A protein surface made of loops and short stretches of strand poses an awkward problem of recognition. Its polar groups are already well served by water, so a binder must replace the hydrogen bonds it displaces while finding enough nonpolar surface to bury. Here the surface belonged to the Cupin 2 conserved barrel domain protein from Thermodesulfobium, and the binder was a helical miniprotein of 84 residues.

Target sequence: MAKIGNSFEVENKKMEVDGAKGASIRWLITPEDGAPNFAMRMITIEPNGQSPAHSHDFEHEMFVLEGEATVVSDNSETKVSEGSFIFIKPGEFHTVKNTGTKVCRFLCMVPNYSIK

Starting binder: GGGEEEEAARRQAFLRRQRRKALEMLATARSRPEEELTAESVDYFEIIYYHFANLAAQGSAELARDAEALRRELEELRARLARQ

Backbone model:
Amino acid sequence: MAKIGNSFEVENKKMEVDGAKGASIRWLITPEDGAPNFAMRMITIEPNGQSPAHSHDFEHEMFVLEGEATVVSDNSETKVSEGSFIFIKPGEFHTVKNTGTKVCRFLCMVPNYSIK
Amino acid sequence: GGGEEEEAARRQAFLRRQRRKALEMLATARSRPEEELTAESVDYFEIIYYHFANLAAQGSAELARDAEALRRELEELRARLARQ
Repeated sequence: MAKIGNSFEVENKKMEVDGAKGASIRWLITPEDGAPNFAMRMITIEPNGQSPAHSHDFEHEMFVLEGEATVVSDNSETKVSEGSFIFIKPGEFHTVKNTGTKVCRFLCMVPNYSIK
Repeated sequence: GGGEEEEAARRQAFLRRQRRKALEMLATARSRPEEELTAESVDYFEIIYYHFANLAAQGSAELARDAEALRRELEELRARLARQ
């Protein structure tokens, strides 16, 4: 049976690591659902909040669903908005800052081997 | 075993590469004139601090010392900003 649901009905967990503030995560699809390759998560960042500021030995593939933000990566800052896609290479430093006045939400896919 | 030693070596090589990149970010932040201390510049320094703290958590005494030194420097920068 296909897994079909509304993302807002999934538990929204606060992110409290690596400088995250006003940030939360919903795990929409995980290996426990039978997904063999990558997990799908929805990240919510409140105004003036930010995602974890870090780098890992795996990639992130992201898509902005709602709102605006600034992606800080290595030595660059880029504004993004609804419809923007973002690819973070393995080892690339990054954080997503909500510099706007409304909530920013984005999908974030990571490989299953990153989930330990 | 040998697989554990190889994995540890890869992890340390990764951490060394990330430390070099983080130091380049830090050098850029420090290249700004002292009279340009702003809330934005301190925020950028804080982001660099969290980068080092994250790498330290992945397992390096050297990175842990780097992170602690930066934490102290960040506190000093915050205090200076507040006095302006």

All structures and outcomes were computed rather than measured, with a model scoring each predicted interface. Every trial made its substitutions in the best design so far, called the baseline. The starting binder could not be placed on the target with confidence.

Trial 1 changed Ala8 to Glu and Met25 to Phe in the binder's first helix, and Leu81 to His in its third. It scored below the baseline. An added charge, a rigid ring and a more polar side chain left the placement uncertain, so no contacts could explain the result.

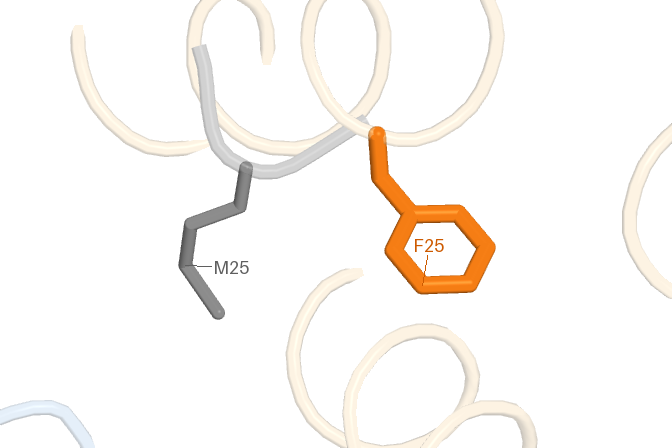
Met25 to Phe, with the old binder laid onto the new pose and no target residue near enough to draw; close-ups show old side chains in gray, new ones in orange and target residues in blue. In every panel, a dashed line is a polar contact in that particular model; the text counts only contacts that most of the models share.

In trial 2, Lys21 to Arg in the first helix, with Tyr44 to Ser and Asn54 to Ser in the second, also scored lower. The positive charge was preserved and two side chains were shortened, but no reliable binding mode emerged.

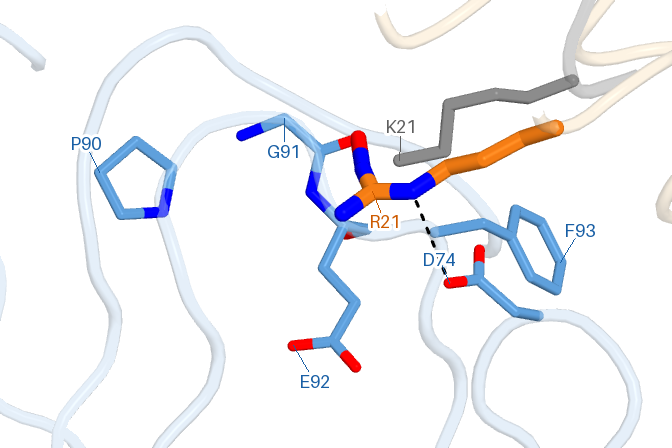
Lys21 to Arg, with target Asp74, Gly91, Glu92 and Phe93.

Phe14 to Tyr in the first helix joined Ile47 to Leu and Asn54 to His in the second for trial 3, which fell below the baseline. These fairly conservative changes added a hydroxyl, moved a branch point and introduced an imidazole without settling the binder's position.

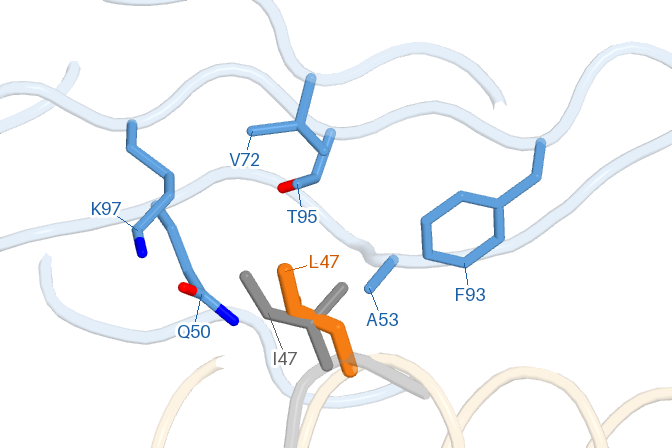
Ile47 to Leu, with target Ala53, Val72, Phe93 and Thr95.

Trial 4 combined Tyr44 to Pro, Tyr50 to Glu and Asn54 to Met, and scored beneath the baseline. The second helix lost two aromatic rings and acquired a proline, which lacks the amide hydrogen used in helical bonding. The pose remained undefined.

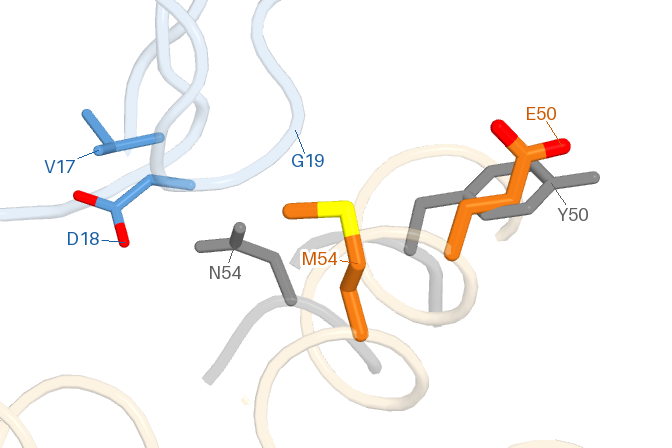
Asn54 to Met and Tyr50 to Glu, with target Val17, Asp18 and Gly19, the old binder overlaid on the new pose.

Met25 to Pro, Leu55 to Ile and Gln58 to Tyr gave trial 5 a lower score than the baseline. Proline may have strained the first helix, and β-branched isoleucine favors helices less than leucine does, but there was no dependable interface to inspect.

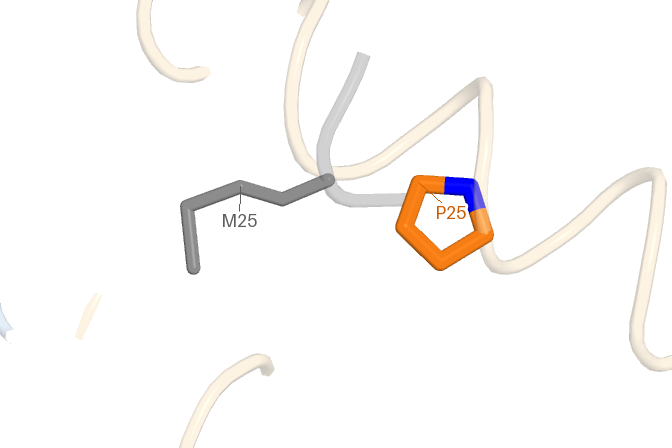
Met25 to Pro, with the old binder overlaid on the new pose and no target residue within drawing range.

Trial 6, with Lys21 to Tyr, Ile47 to Val and Gln58 to Arg, came in below the baseline. Moving a positive charge from the first helix to the second and trimming a hydrophobic side chain left the docking unresolved.

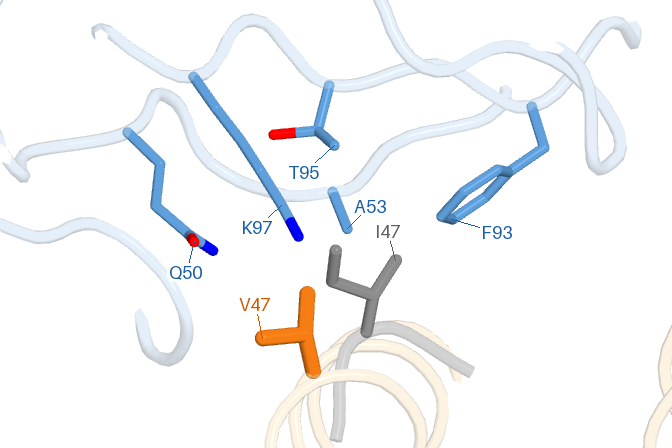
Ile47 to Val, with target Ala53, Phe93 and Thr95.

The pairing of Phe14 to Tyr and Lys21 to Asn in trial 7 scored lower as well. The first helix gained a hydroxyl and traded a long cation for a short amide, still without credible contacts.

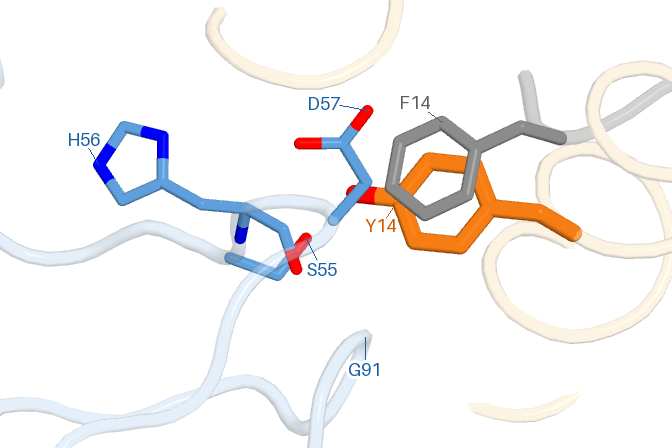
Phe14 to Tyr, with target Ser55, His56, Asp57 and Gly91.

For trial 8, Gln18 to Phe in the first helix accompanied Tyr44 to Phe and Gln58 to Met, and the design scored under the baseline. All three replacements were more hydrophobic, yet the extra nonpolar surface found no definite partner.

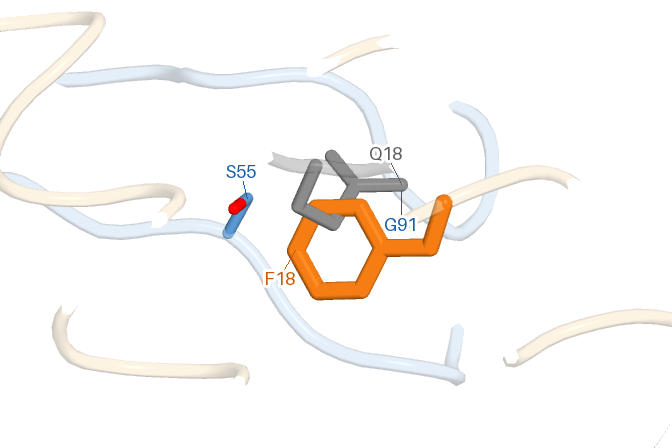
Gln18 to Phe, with target Ser55 and Gly91.

Trial 9 introduced Glu34 to Arg at the end of the first helix, Tyr50 to Gln and Asn54 to Ser. Its score was below the baseline's. With a charge reversed and two side chains reduced, the binder's location stayed in doubt.

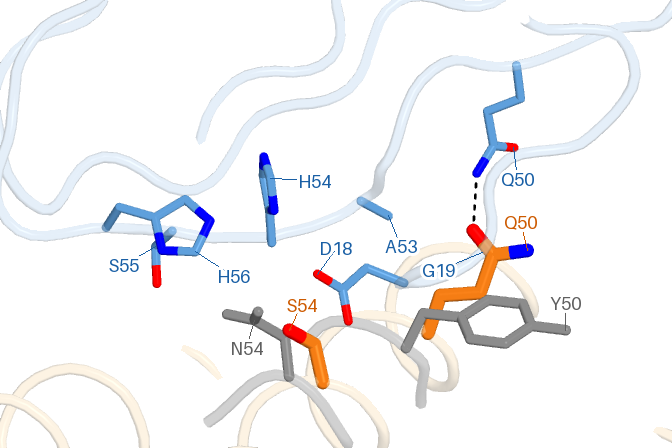
Asn54 to Ser and Tyr50 to Gln, with target Asp18, Gly19, Ala53 and His54.

Met25 to Thr, Ile47 to Leu and Asn54 to Arg put trial 10 below the baseline. Threonine offered less nonpolar reach than methionine, and arginine added bulk and charge, but the model was too uncertain to suggest a cause.

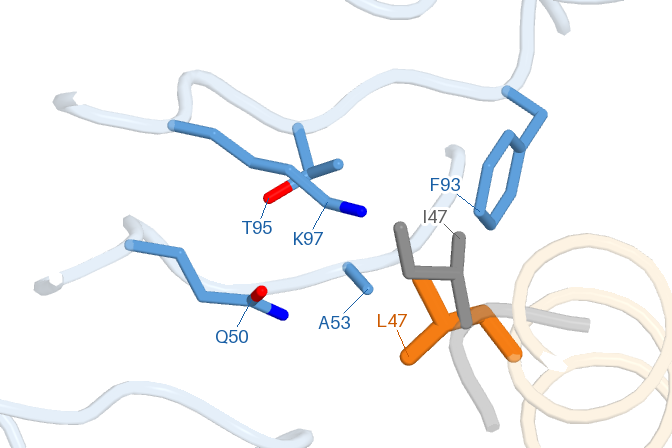
Ile47 to Leu, with target Gln50, Ala53, Phe93 and Thr95.

Trial 11 made Phe14 to Glu, Met25 to Ala and Asn54 to Asp, and scored lower. It exchanged hydrophobic surface for negative charge without producing a trustworthy complex.

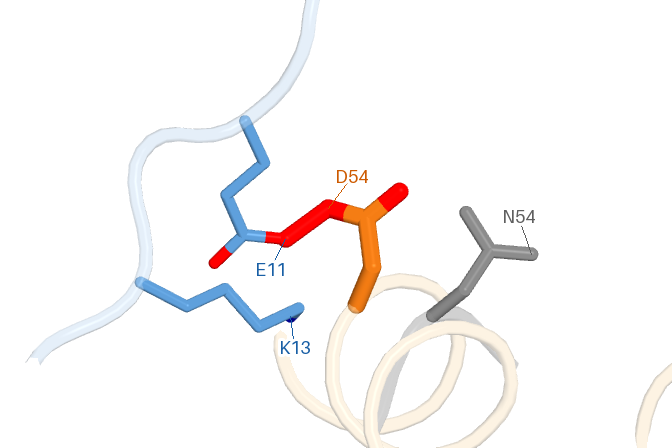
Asn54 to Asp, with target Glu11 and Lys13, the old binder overlaid on the new pose.

With Met25 to Ala, Tyr44 to His and Gln58 to Pro, trial 12 scored below the baseline, which was still the starting sequence. Two side chains shrank and proline entered the second helix; again no contacts could be assigned.

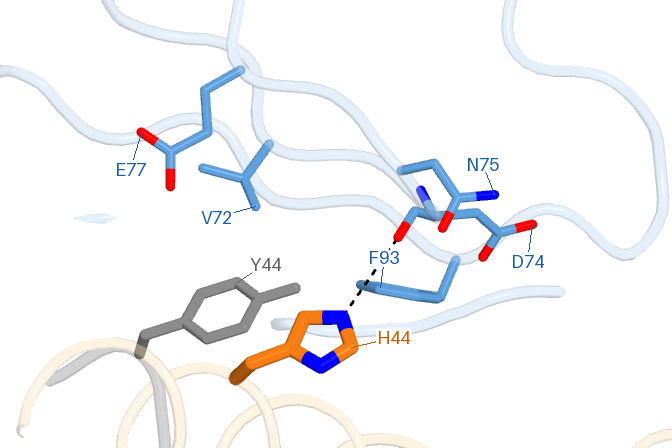
Tyr44 to His, with target Val72, Asp74, Asn75 and Phe93.

Trial 13 changed Tyr44 to Trp, Ile47 to Leu and His51 to Asn, and scored above the baseline. Along one face of the second helix, where no contacts had been assignable, Trp44 now lay against target Val72 and Phe93, and Leu47 against Phe93 and Thr95. Asn51 also touched Phe93 while hydrogen bonding to both the backbone and side chain of target Ser55. A broad indole and an aliphatic side chain plausibly suited the nonpolar patch, with a compact amide fitting its polar border. No single substitution could be credited, and Leu47 had not sufficed in the combinations of trials 3 and 10. All three were carried forward.

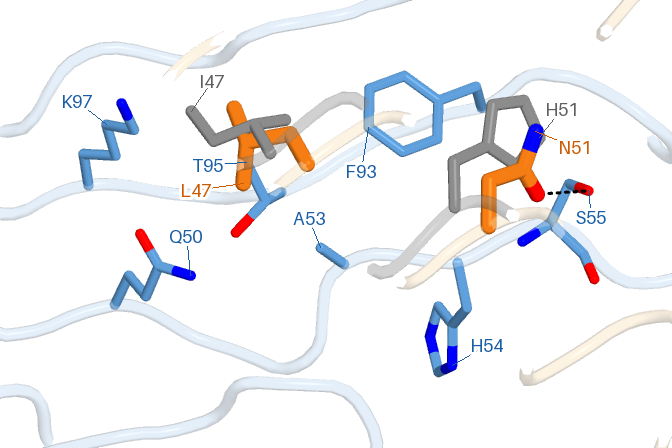
Ile47 to Leu and His51 to Asn, with target His54, Ser55, Phe93 and Thr95.

Pro33 to Val, late in the first helix, and Ala53 to Ser, in the second, lifted trial 14 above the new baseline. Position 33 made no lasting contact with the target in either form. Ser53, unlike the alanine, reached target Asp18 with a hydrogen bond, a natural role for a hydroxyl beside a carboxylate. Binder Asn54 gave up its packing and side-chain bond to Asp18 and instead bonded to the backbones of target Asp18 and Ala53, while Trp44 lost contact with Phe93. The reorganized polar network was a likely source of the gain, although an indirect effect of Val33 could not be excluded. Both were kept.

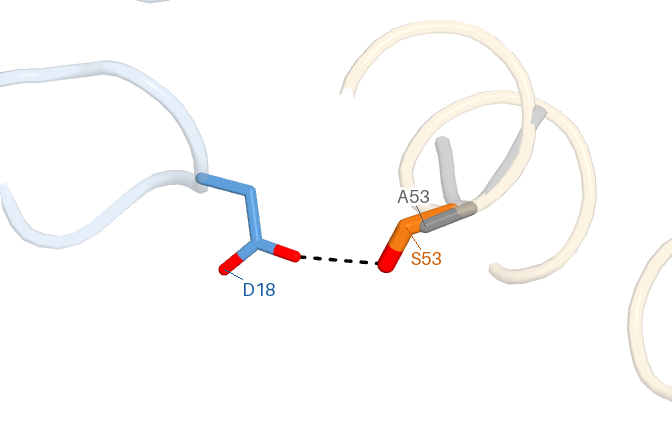
Ala53 to Ser, with target Asp18.

Trial 15 brought together Gln18 to Val, Glu36 to Asp in the loop after the first helix, and Ala56 to Gly in the second helix. It scored higher than the baseline. Gln18 had hydrogen bonded to target Ser55 and the Gly91 backbone and rested against Gly91, whereas Val18 only grazed these residues. Positions 36 and 56 had no steady contacts before or after. Elsewhere, binder Asn51 gained packing against target His54, and binder Leu55 against target Ser55. The shorter valine may have let the second helix settle closer, outweighing the lost hydrogen bonds, but it was not tested alone. The three substitutions entered the baseline.

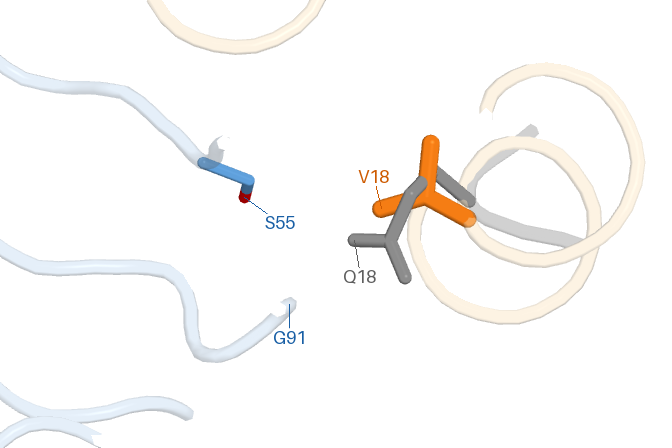
Gln18 to Val, with target Ser55 and Gly91.

In trial 16, Phe14 to Trp and Tyr50 to Trp scored far below the baseline. Trp14 kept the phenylalanine's contacts with target His56 and Asp57 but lost Gly91. Trp50 stayed against target Asp18 and Gly19 but lost the tyrosine's contact with Ala53. The larger rings thus reached fewer residues, suggesting a poorer match to these loops, though their separate costs were unknown.

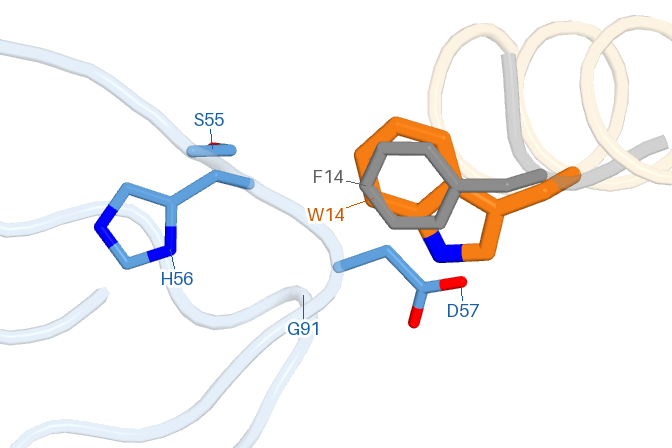
Phe14 to Trp, with target Ser55, His56, Asp57 and Gly91.

Leu47 to Val, Tyr50 to Phe and Ser53 to Glu left trial 17 far beneath the baseline. The shorter Val47 retained target Phe93 but no longer reached Thr95. Phe50 lost target Ala53, as Trp50 had, hinting that the particular shape of tyrosine, hydroxyl included, mattered. Glu53 made no persistent contact, and its carboxylate was probably repelled by target Asp18, to which serine had bonded. Both backbone hydrogen bonds of binder Asn54 also disappeared. Any of these losses could have contributed.

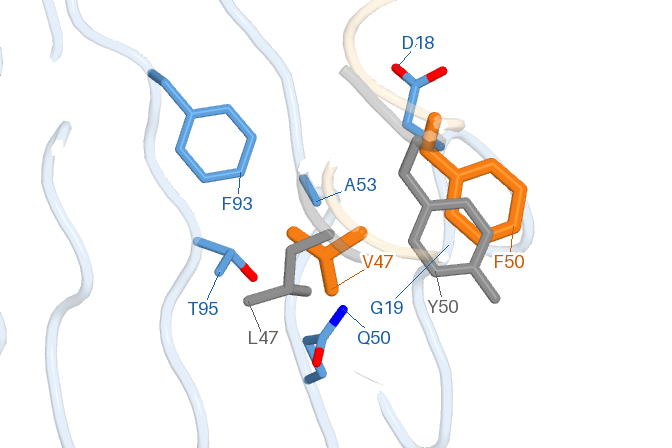
Tyr50 to Phe and Leu47 to Val, with target Asp18, Gly19, Ala53, Phe93 and Thr95.

The best design was that of trial 15, which carried the substitutions of trials 13, 14 and 15. It scored far above the start and had a confidently predicted interface.

Final binder: GGGEEEEAARRQAFLRRVRRKALEMLATARSRVEEDLTAESVDWFELIYYNFSNLGAQGSAELARDAEALRRELEELRARLARQ

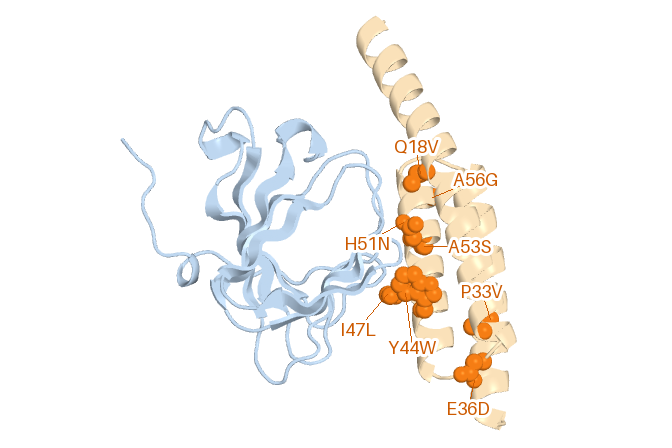
The final complex, with the target in pale blue, the binder in pale orange and side chains that differ from the start as orange spheres.

For this target, the predictions favored a hydrophobic patch bordered by short polar side chains. Around target Phe93, they favored a large aromatic at binder position 44, where tryptophan met Val72, Asn75 and, once more, Phe93 in the final model, and a leucine at 47 long enough to reach Thr95. Binder Met25 covered target Asp74 and Phe93, while Lys21 formed a salt bridge with Asp74 and bonded to the Gly91 backbone.

The target's loops were served by neutral hydrogen-bonding groups: Asn51 for Ser55, Ser53 for Asp18, Asn54 for the backbones of Asp18 and Ala53, and Gln58 for the Ser55 backbone. Binder Phe14, Tyr50 and Leu55 supplied the surrounding packing, and a small valine was compatible with position 18. With the caution that all were tested in combination, the predictions argued against tryptophan at 14 or 50, removal of the Tyr50 hydroxyl, a shorter side chain at 47, and an acidic residue at 53 facing target Asp18.